Student: The target is a DUF3349 domain-containing protein from Chloroflexota, possibly just one domain of it: MMPSKENMSEYFQRLLKVLQCAFTVPLWKEEYLPLIYYLYEETDLTEREVAFIVGQLISSNYMDVIHDVSEARTDFEPDENDMEELITRLEGCGFGAWAKDSIGYK

The starting nanobody, numbered sequentially along its chain, is: EVQLVESGGGLVQPGGSLRLSCVGSGRPISFFGTGWYRQAPGQEPEFLARIKILGATIYADSVKGRFTISRDLAKSTVYLQMDYLKPEDTAVYYCNAGPIRAKYGAWGQGTQVTVSS

The predicted pose of the binder on its target:
């Protein structure tokens, strides 16, 4: 599965817009690892889907980001304050509405 | 920042049913996976069920087929429907938001379920 905007469903396009509202690029790894952790652990997105969407956000290739997803699953311990700030940014950018509209997508 | 309150526990006969509720306040539960756990006196806590942000559900084998997790996002509430209850289901039931290994979520105070003749 190759990441591409042309293959991105409306559901993923809306999520990308939420993330672009919540984050100013460029992002460093310590900034996007909490996002990867949150998306994988709290949503129904797969490793590949998380890698795809975060790759689009940070303008990086999918293969590099999939390694960061593996790290977030196994070696990353989230800081409570970083996670609270992340969720606050997402809330302010319409993440709740996206999540509600996306129930049952998979 | 999310606060959770469980309710709906009580005394029920074997074979009966109960529906537990977990009401979130503060940050909406739409930002968290939400799960149910239970703990009987002298026992370790046991995972029961979890519903993720987009609606996928996960059940422990011990309760699959008898318990059903669901939610109503407009009411910021997650439910646990418990059917065919047995005396061994007697415990304090807790809801939790967020993954256990991360501390950015919350736990409720618990609600007692007692299954007895």
């Amino acid at each position: 599965m190759m990441p591409s905007k042309e293959n991105m469903s409306e559901y993923f396009q809306r999520l990308l817009k939420v993330l672009q509202c919540a984050f100013t690029v460029p992002l460093w790894k310590e900034e996007y690892l909490p996002l990867i952790y949150y998306l994988y652990e709290e949503t129904d997105l797969t490793e590949r889907e998380v890698a795809f969407i975060v790759g689009q956000l940070i303008s990086s290739n999918y293969m590099d980001v999939i390694h960061d997803v593996s790290e977030a699953r196994t070696d990353f311990e989230p800081d409570e304050n970083d996670m609270e700030e992340l969720i606050t940014r997402l809330e302010g950018c319409g993440f709740g509405a996206w999540a509600k509209d996306s129930i049952g997508y998979k | 920042e999310v606060q959770l309150v469980e309710s709906g526990g009580g005394l029920v006969q074997p074979g009966g049913s109960l529906r537990l509720s977990c009401v979130g306040s503060g940050r909406p539960i739409s930002f968290f996976g939400t799960g149910w756990y239970r703990q009987a006196p002298g026992q370790e806590p046991e995972f029961l069920a979890r519903i993720k942000i987009l609606g996928a559900t996960i059940y422990a084998d011990s309760v699959k087929g008898r318990f059903t997790i669901s939610r109503d996002l407009a009411k910021s509430t997650v439910y646990l429907q418990m059917d065919y209850l047995k005396p061994e289901d007697t415990a304090v039931y807790y809801c939790n938001a967020g993954p256990i290994r991360a501390k950015y979520g919350a736990w409720g105070q618990g609600t007692q379920v007692t299954v007895s003749s």

Tutor: All structures here, and the effects of every edit, are inferred from computation rather than measured.

Student: Round 1 edits the binder with I29L, G33A and A56G. How do they affect complex formation?

Tutor: It is predicted to be favoured, so this becomes the parent. In CDR1, A33 keeps its backbone hydrogen bond to target E42 and adds a methyl that packs against that residue. In CDR2, G56 gives up packing on target D44 but keeps the backbone bond. Position 29 makes no steady contact either way. Filling space beside E42 may help, though no edit is isolated.

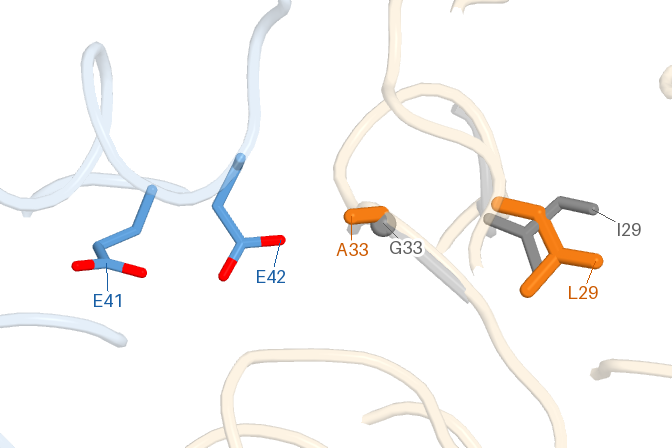
G33A and I29L with target E41 and E42, showing old side chains in gray, new ones in orange and target residues in blue. Dashes in these pictures mark polar contacts in a single prediction; only those that persist from model to model count as bonds in the text.

Student: How should I53T in CDR2 bind relative to this parent?

Tutor: Likely far worse, so the parent stays. Threonine keeps the backbone bond and packing with target E42 but loses isoleucine's contacts with T43 and F95. The binder's R50 also loses its salt bridge to E42. The site seems to need a larger, nonpolar side chain.

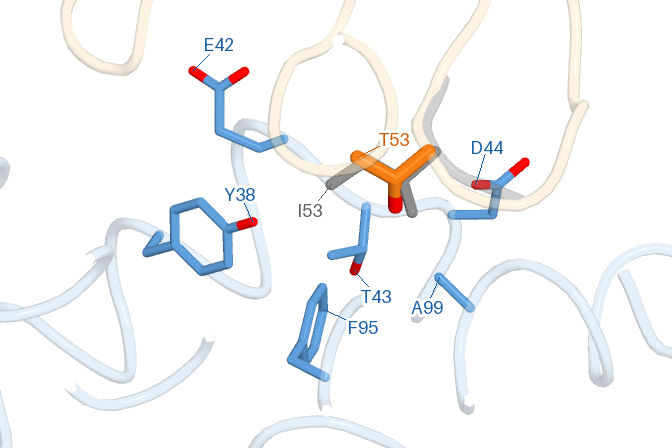
I53T with target E42, T43 and F95.

Student: Do R27W, F31S and Y104N together weaken or strengthen the grip?

Tutor: They greatly weaken the predicted grip, leaving no reliable placement for the binder. In the parent, R27 forms salt bridges with target E84 and E91, F31 lies against target I87, E91, F95 and G96, and Y104 against target E80 and M83. Removing a charge and two aromatic rings plausibly costs too much at once.

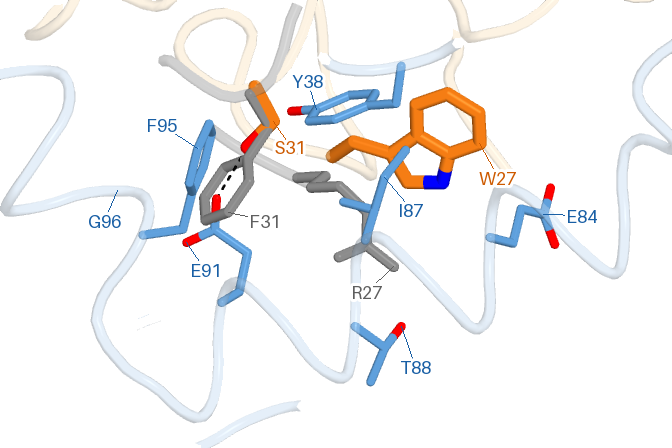
F31S and R27W with target E84, I87, E91 and F95.

Student: What do A33L, L54I, G56A and P99I do to complex formation?

Tutor: It is predicted to be strongly disfavoured, with no dependable docking. The parent's A33 and P99 both sit against target E42, so larger residues may crowd it. Its L54 nestles against target D44, W98, A99 and S102, where isoleucine's earlier branch may fit differently. G56A merely restores the starting residue.

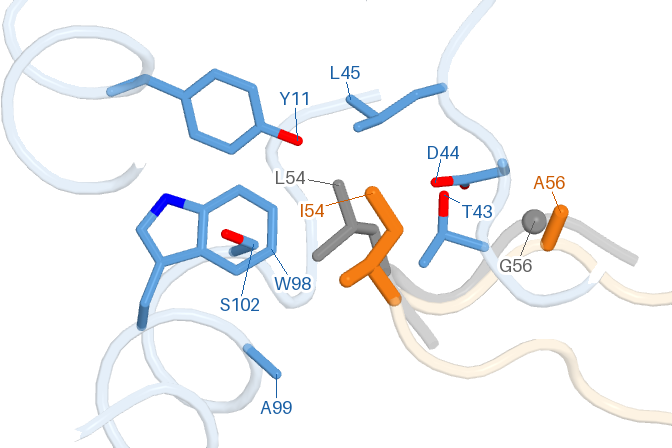
L54I and G56A with target D44, W98, A99 and S102.

Student: How does G98Y in CDR3 compare with the parent?

Tutor: Binding is likely much impaired, and the complex can no longer be modelled with confidence. The parent's G98 only grazes target E42. There may be no room for a ring, or the loop may need glycine's backbone freedom.

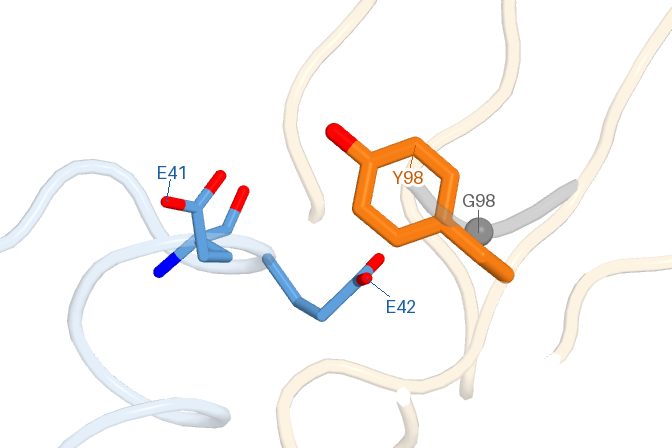
G98Y laid onto the parent's pose, with target E41 and E42.

Student: Which way do R50K, G56R and K103Y move the grip?

Tutor: They weaken it in the prediction. The binder's R56 adds packing on target D44, and its Y103 gains contact with target E80. However, K50 loses arginine's salt bridge to target E42. Lysine keeps the charge but has less reach, which may contribute.

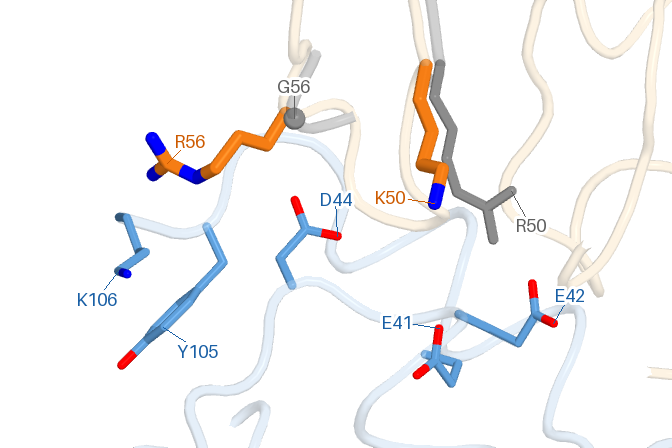
G56R and R50K with target E41, E42 and D44.

Student: What is the outlook for complex formation with R27H in CDR1?

Tutor: It is predicted to be strongly disfavoured. Arginine bridges target E84 and E91, hydrogen-bonds to T88 and lies along I87, whereas histidine only brushes E91. Being shorter and mostly neutral, it probably cannot serve this acidic helix.

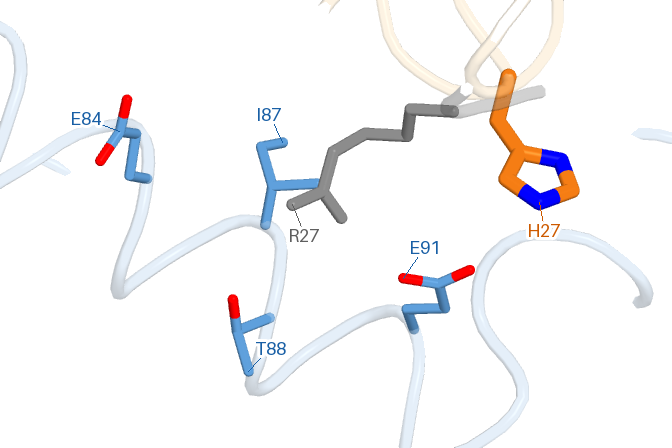
R27H with target E84, I87, T88 and E91.

Student: How do F32L, A33T and L54N fare against the parent?

Tutor: Binding is likely much poorer. The binder's T33 adds hydrogen bonds to target E42, and its N54 bonds to target Y11 and D44. But leucine's packing on target W98, A99 and S102 disappears, and the binder's L32 hardly reaches target I87, where phenylalanine rested. The new polar bonds apparently fail to repay the lost packing.

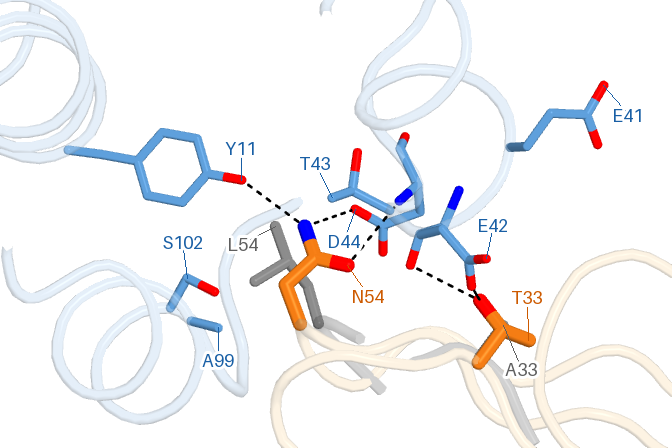
L54N and A33T with target Y11, E42, D44 and A99.

Student: Does R27S tighten or loosen the grip?

Tutor: It loosens the predicted grip sharply. Serine makes none of arginine's contacts with target E84, I87, T88 and E91, and the binder's F32 also slips off I87. Together with histidine, this suggests a need for length and positive charge, beyond polarity alone.

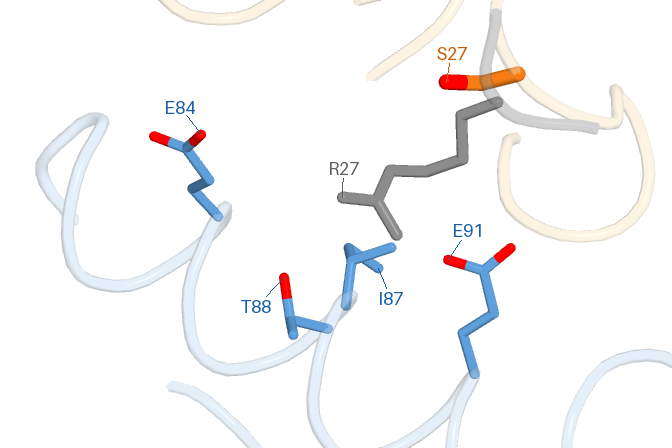
R27S with target E84, I87, T88 and E91.

Student: How does Y104E in CDR3 affect complex formation?

Tutor: It is predicted to be heavily disfavoured. Tyrosine packs against target E80 and M83. Glutamate loses M83 and puts a negative charge beside E80, so repulsion probably compounds the missing ring.

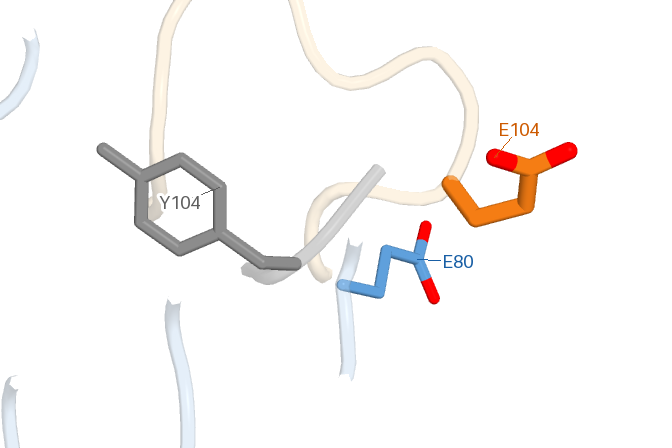
Y104E with target E80, the old binder laid onto the new pose.

Student: What binding do you expect from F31W in CDR1?

Tutor: Likely far below the parent's. Tryptophan keeps the backbone bond to target Y38 and reaches L90, but loses G96. Elsewhere, the binder's R50 and R101 lose their salt bridges to target E42 and E41. The bigger ring may nudge the binder out of position.

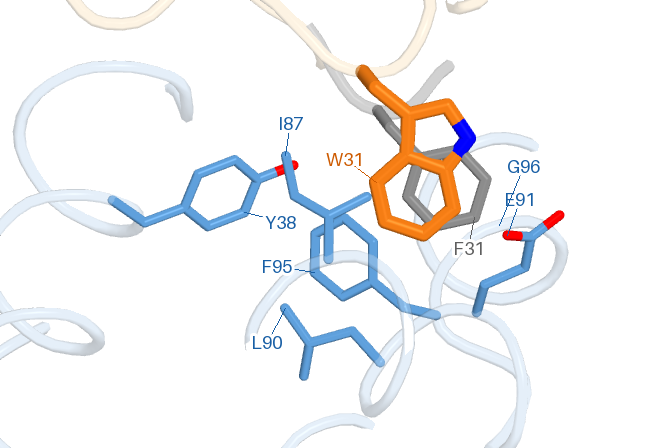
F31W with target Y38, L90, F95 and G96.

Student: And the grip with R27Y, F31K, A33T and A102G?

Tutor: It is predicted to be much weaker, with no credible binding arrangement. The edits remove the charge that pairs with target E84 and E91, put a charge into the largely nonpolar site by target I87 and F95, enlarge the residue against target E42, and drop a methyl that touches target P78. Their separate costs are unknown.

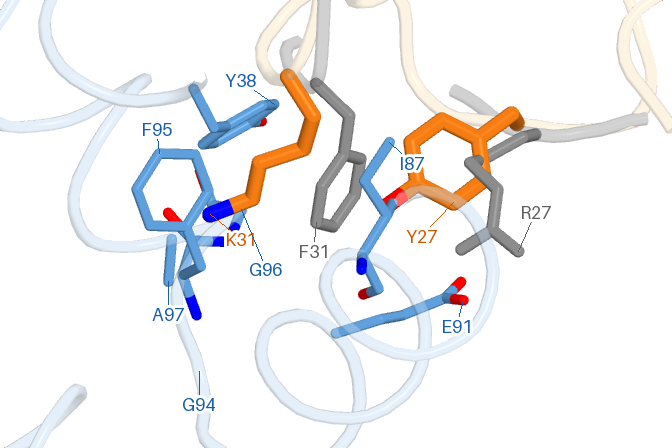
F31K and R27Y laid onto the parent's pose, with target I87, E91 and F95.

Student: What happens to complex formation with R27I, F31Y and L54V?

Tutor: It is predicted to be strongly disfavoured, and the binder's placement becomes uncertain. Isoleucine cannot form salt bridges, tyrosine brings a hydroxyl to the site by target F95, and valine has less reach toward target W98. Given the single edits at 27, losing arginine could be enough.

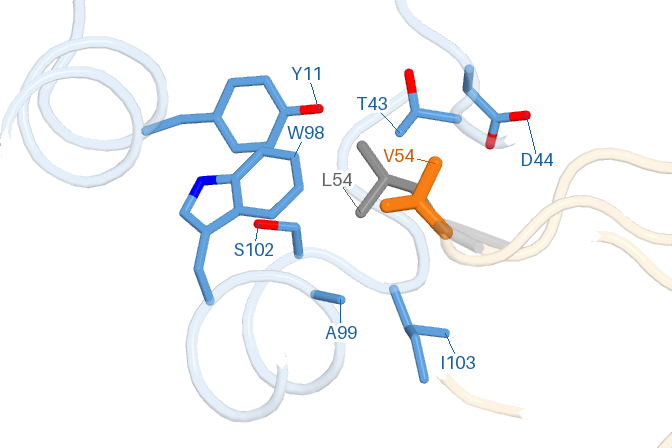
L54V with target D44, W98, A99 and S102.

Student: How does F31L compare with the parent?

Tutor: Binding is likely improved, and this becomes the new parent. Leucine keeps the backbone bond to target Y38 and the packing on I87 and E91, while giving up F95 and G96. Meanwhile the binder's I53 gains contact with target Y38, and its Y104 hydrogen-bonds to target E84. A smaller nonpolar residue may let neighbouring loops settle better, which also fits the tryptophan result.

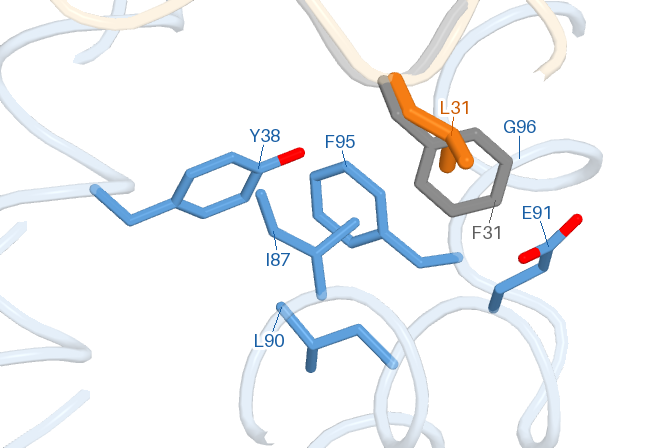
F31L with target Y38, I87, E91 and F95.

Student: Do L54V, G98Q and P99Y strengthen or weaken the grip?

Tutor: They weaken it greatly in the prediction, which yields no trustworthy complex. Valine shortens the side chain facing target W98, while the other edits add bulk where the parent's G98 and P99 approach target E42. Crowding would fit the G98Y result, but remains an inference.

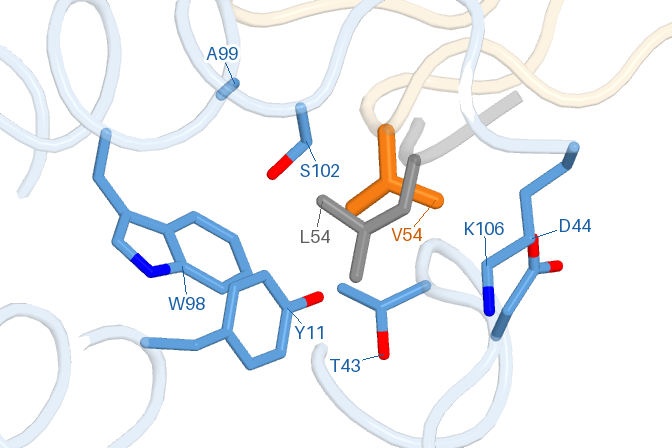
L54V with target D44, W98, A99 and S102.

Student: What do F32Y, T57I, I58E and I100P mean for complex formation?

Tutor: It is predicted to be favoured, and all four carry forward into the new parent. The binder's Y32 packs against target I87, which F32 only skims in the previous parent. The other three make no steady contact, though proline might stiffen CDR3. The binder's L54 gains target T43 and its Y104 gains target Y37, yet salt bridges to target E41, E42 and E91 vanish. The contacts don't fully explain the gain.

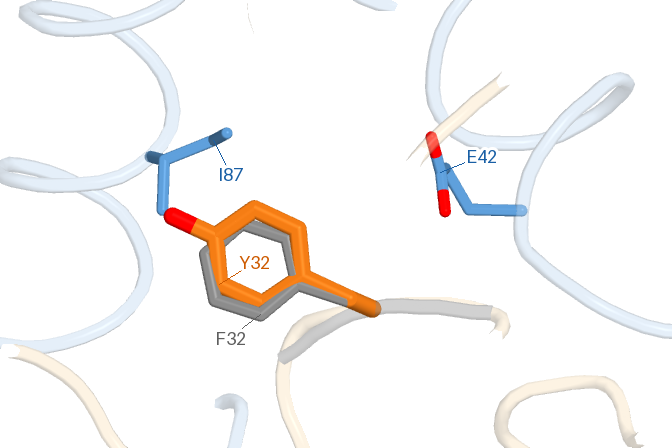
F32Y with target E42 and I87.

Student: Where does S30N in CDR1 stand relative to that parent?

Tutor: Binding is likely comparable, so the parent keeps serine. Asparagine trades packing on target K100 for a hydrogen bond to the backbone of target G96, apparently an even exchange.

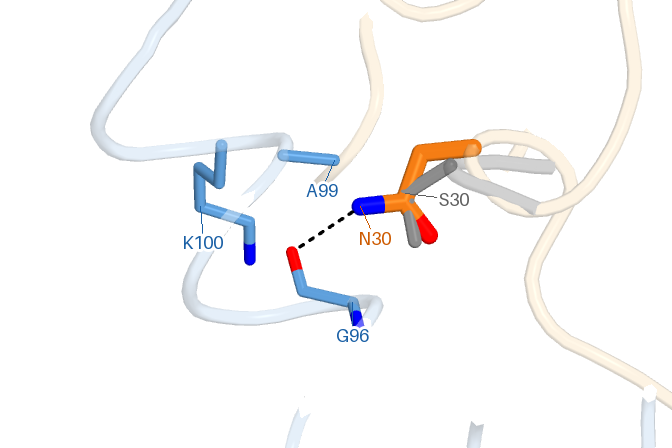
S30N with target G96, A99 and K100.

Student: How does the grip respond to P28F, S30R, Y32F and L54I?

Tutor: It is predicted to weaken greatly. The binder's F28 finds no steady contact and its R30 makes only glancing ones, while F32 stays on target I87. Its I54 gains target Y11 and S102 but loses T43, L45, A99 and the backbone bond to D44. The binder's R27 regains target E91 but leaves I87 and T88. Both loops seem to sit less well, with no single edit identifiable as the cause.

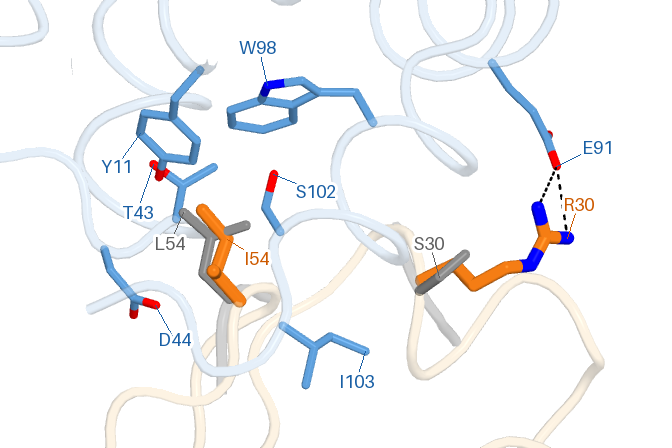
L54I and S30R with target Y11, D44, W98 and S102.

Student: Which design is best overall?

Tutor: The round 16 design, carrying I29L, F31L, F32Y, G33A, A56G, T57I, I58E and I100P. It has a confidently modelled interface and is predicted to bind far better than the start: EVQLVESGGGLVQPGGSLRLSCVGSGRPLSLYATGWYRQAPGQEPEFLARIKILGGIEYADSVKGRFTISRDLAKSTVYLQMDYLKPEDTAVYYCNAGPPRAKYGAWGQGTQVTVSS

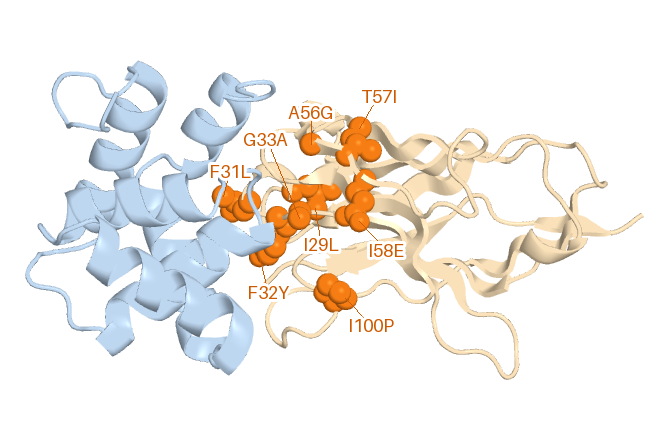
The whole final complex, with the target pale blue, the binder pale orange and side chains that differ from the start as orange spheres.

Student: So what does this target want from a binder?

Tutor: The predictions favor a long, positive arginine at binder position 27, facing target E84 and T88. Beside it, they favor a moderate nonpolar side chain, leucine, at 31 and an aromatic ring at 32, both against target I87.

Target E42 and D44 take backbone hydrogen bonds from binder positions 33, 53, 54 and 56. Around those bonds, the favored side chains are a small alanine at 33, isoleucine at 53 reaching target F95, and leucine at 54 against target W98 and A99, although 33 and 54 change only alongside other edits. In CDR3, the predictions favor glycine at 98, the retained proline at 99, and tyrosine at 104 against target Y37, M83 and I87. Binder position 30 tolerates serine or asparagine.

They argue against replacing the binder's R27, adding bulk at 31 or 98, swapping the nonpolar packing of CDR2 for polar groups, and placing a negative charge beside target E80.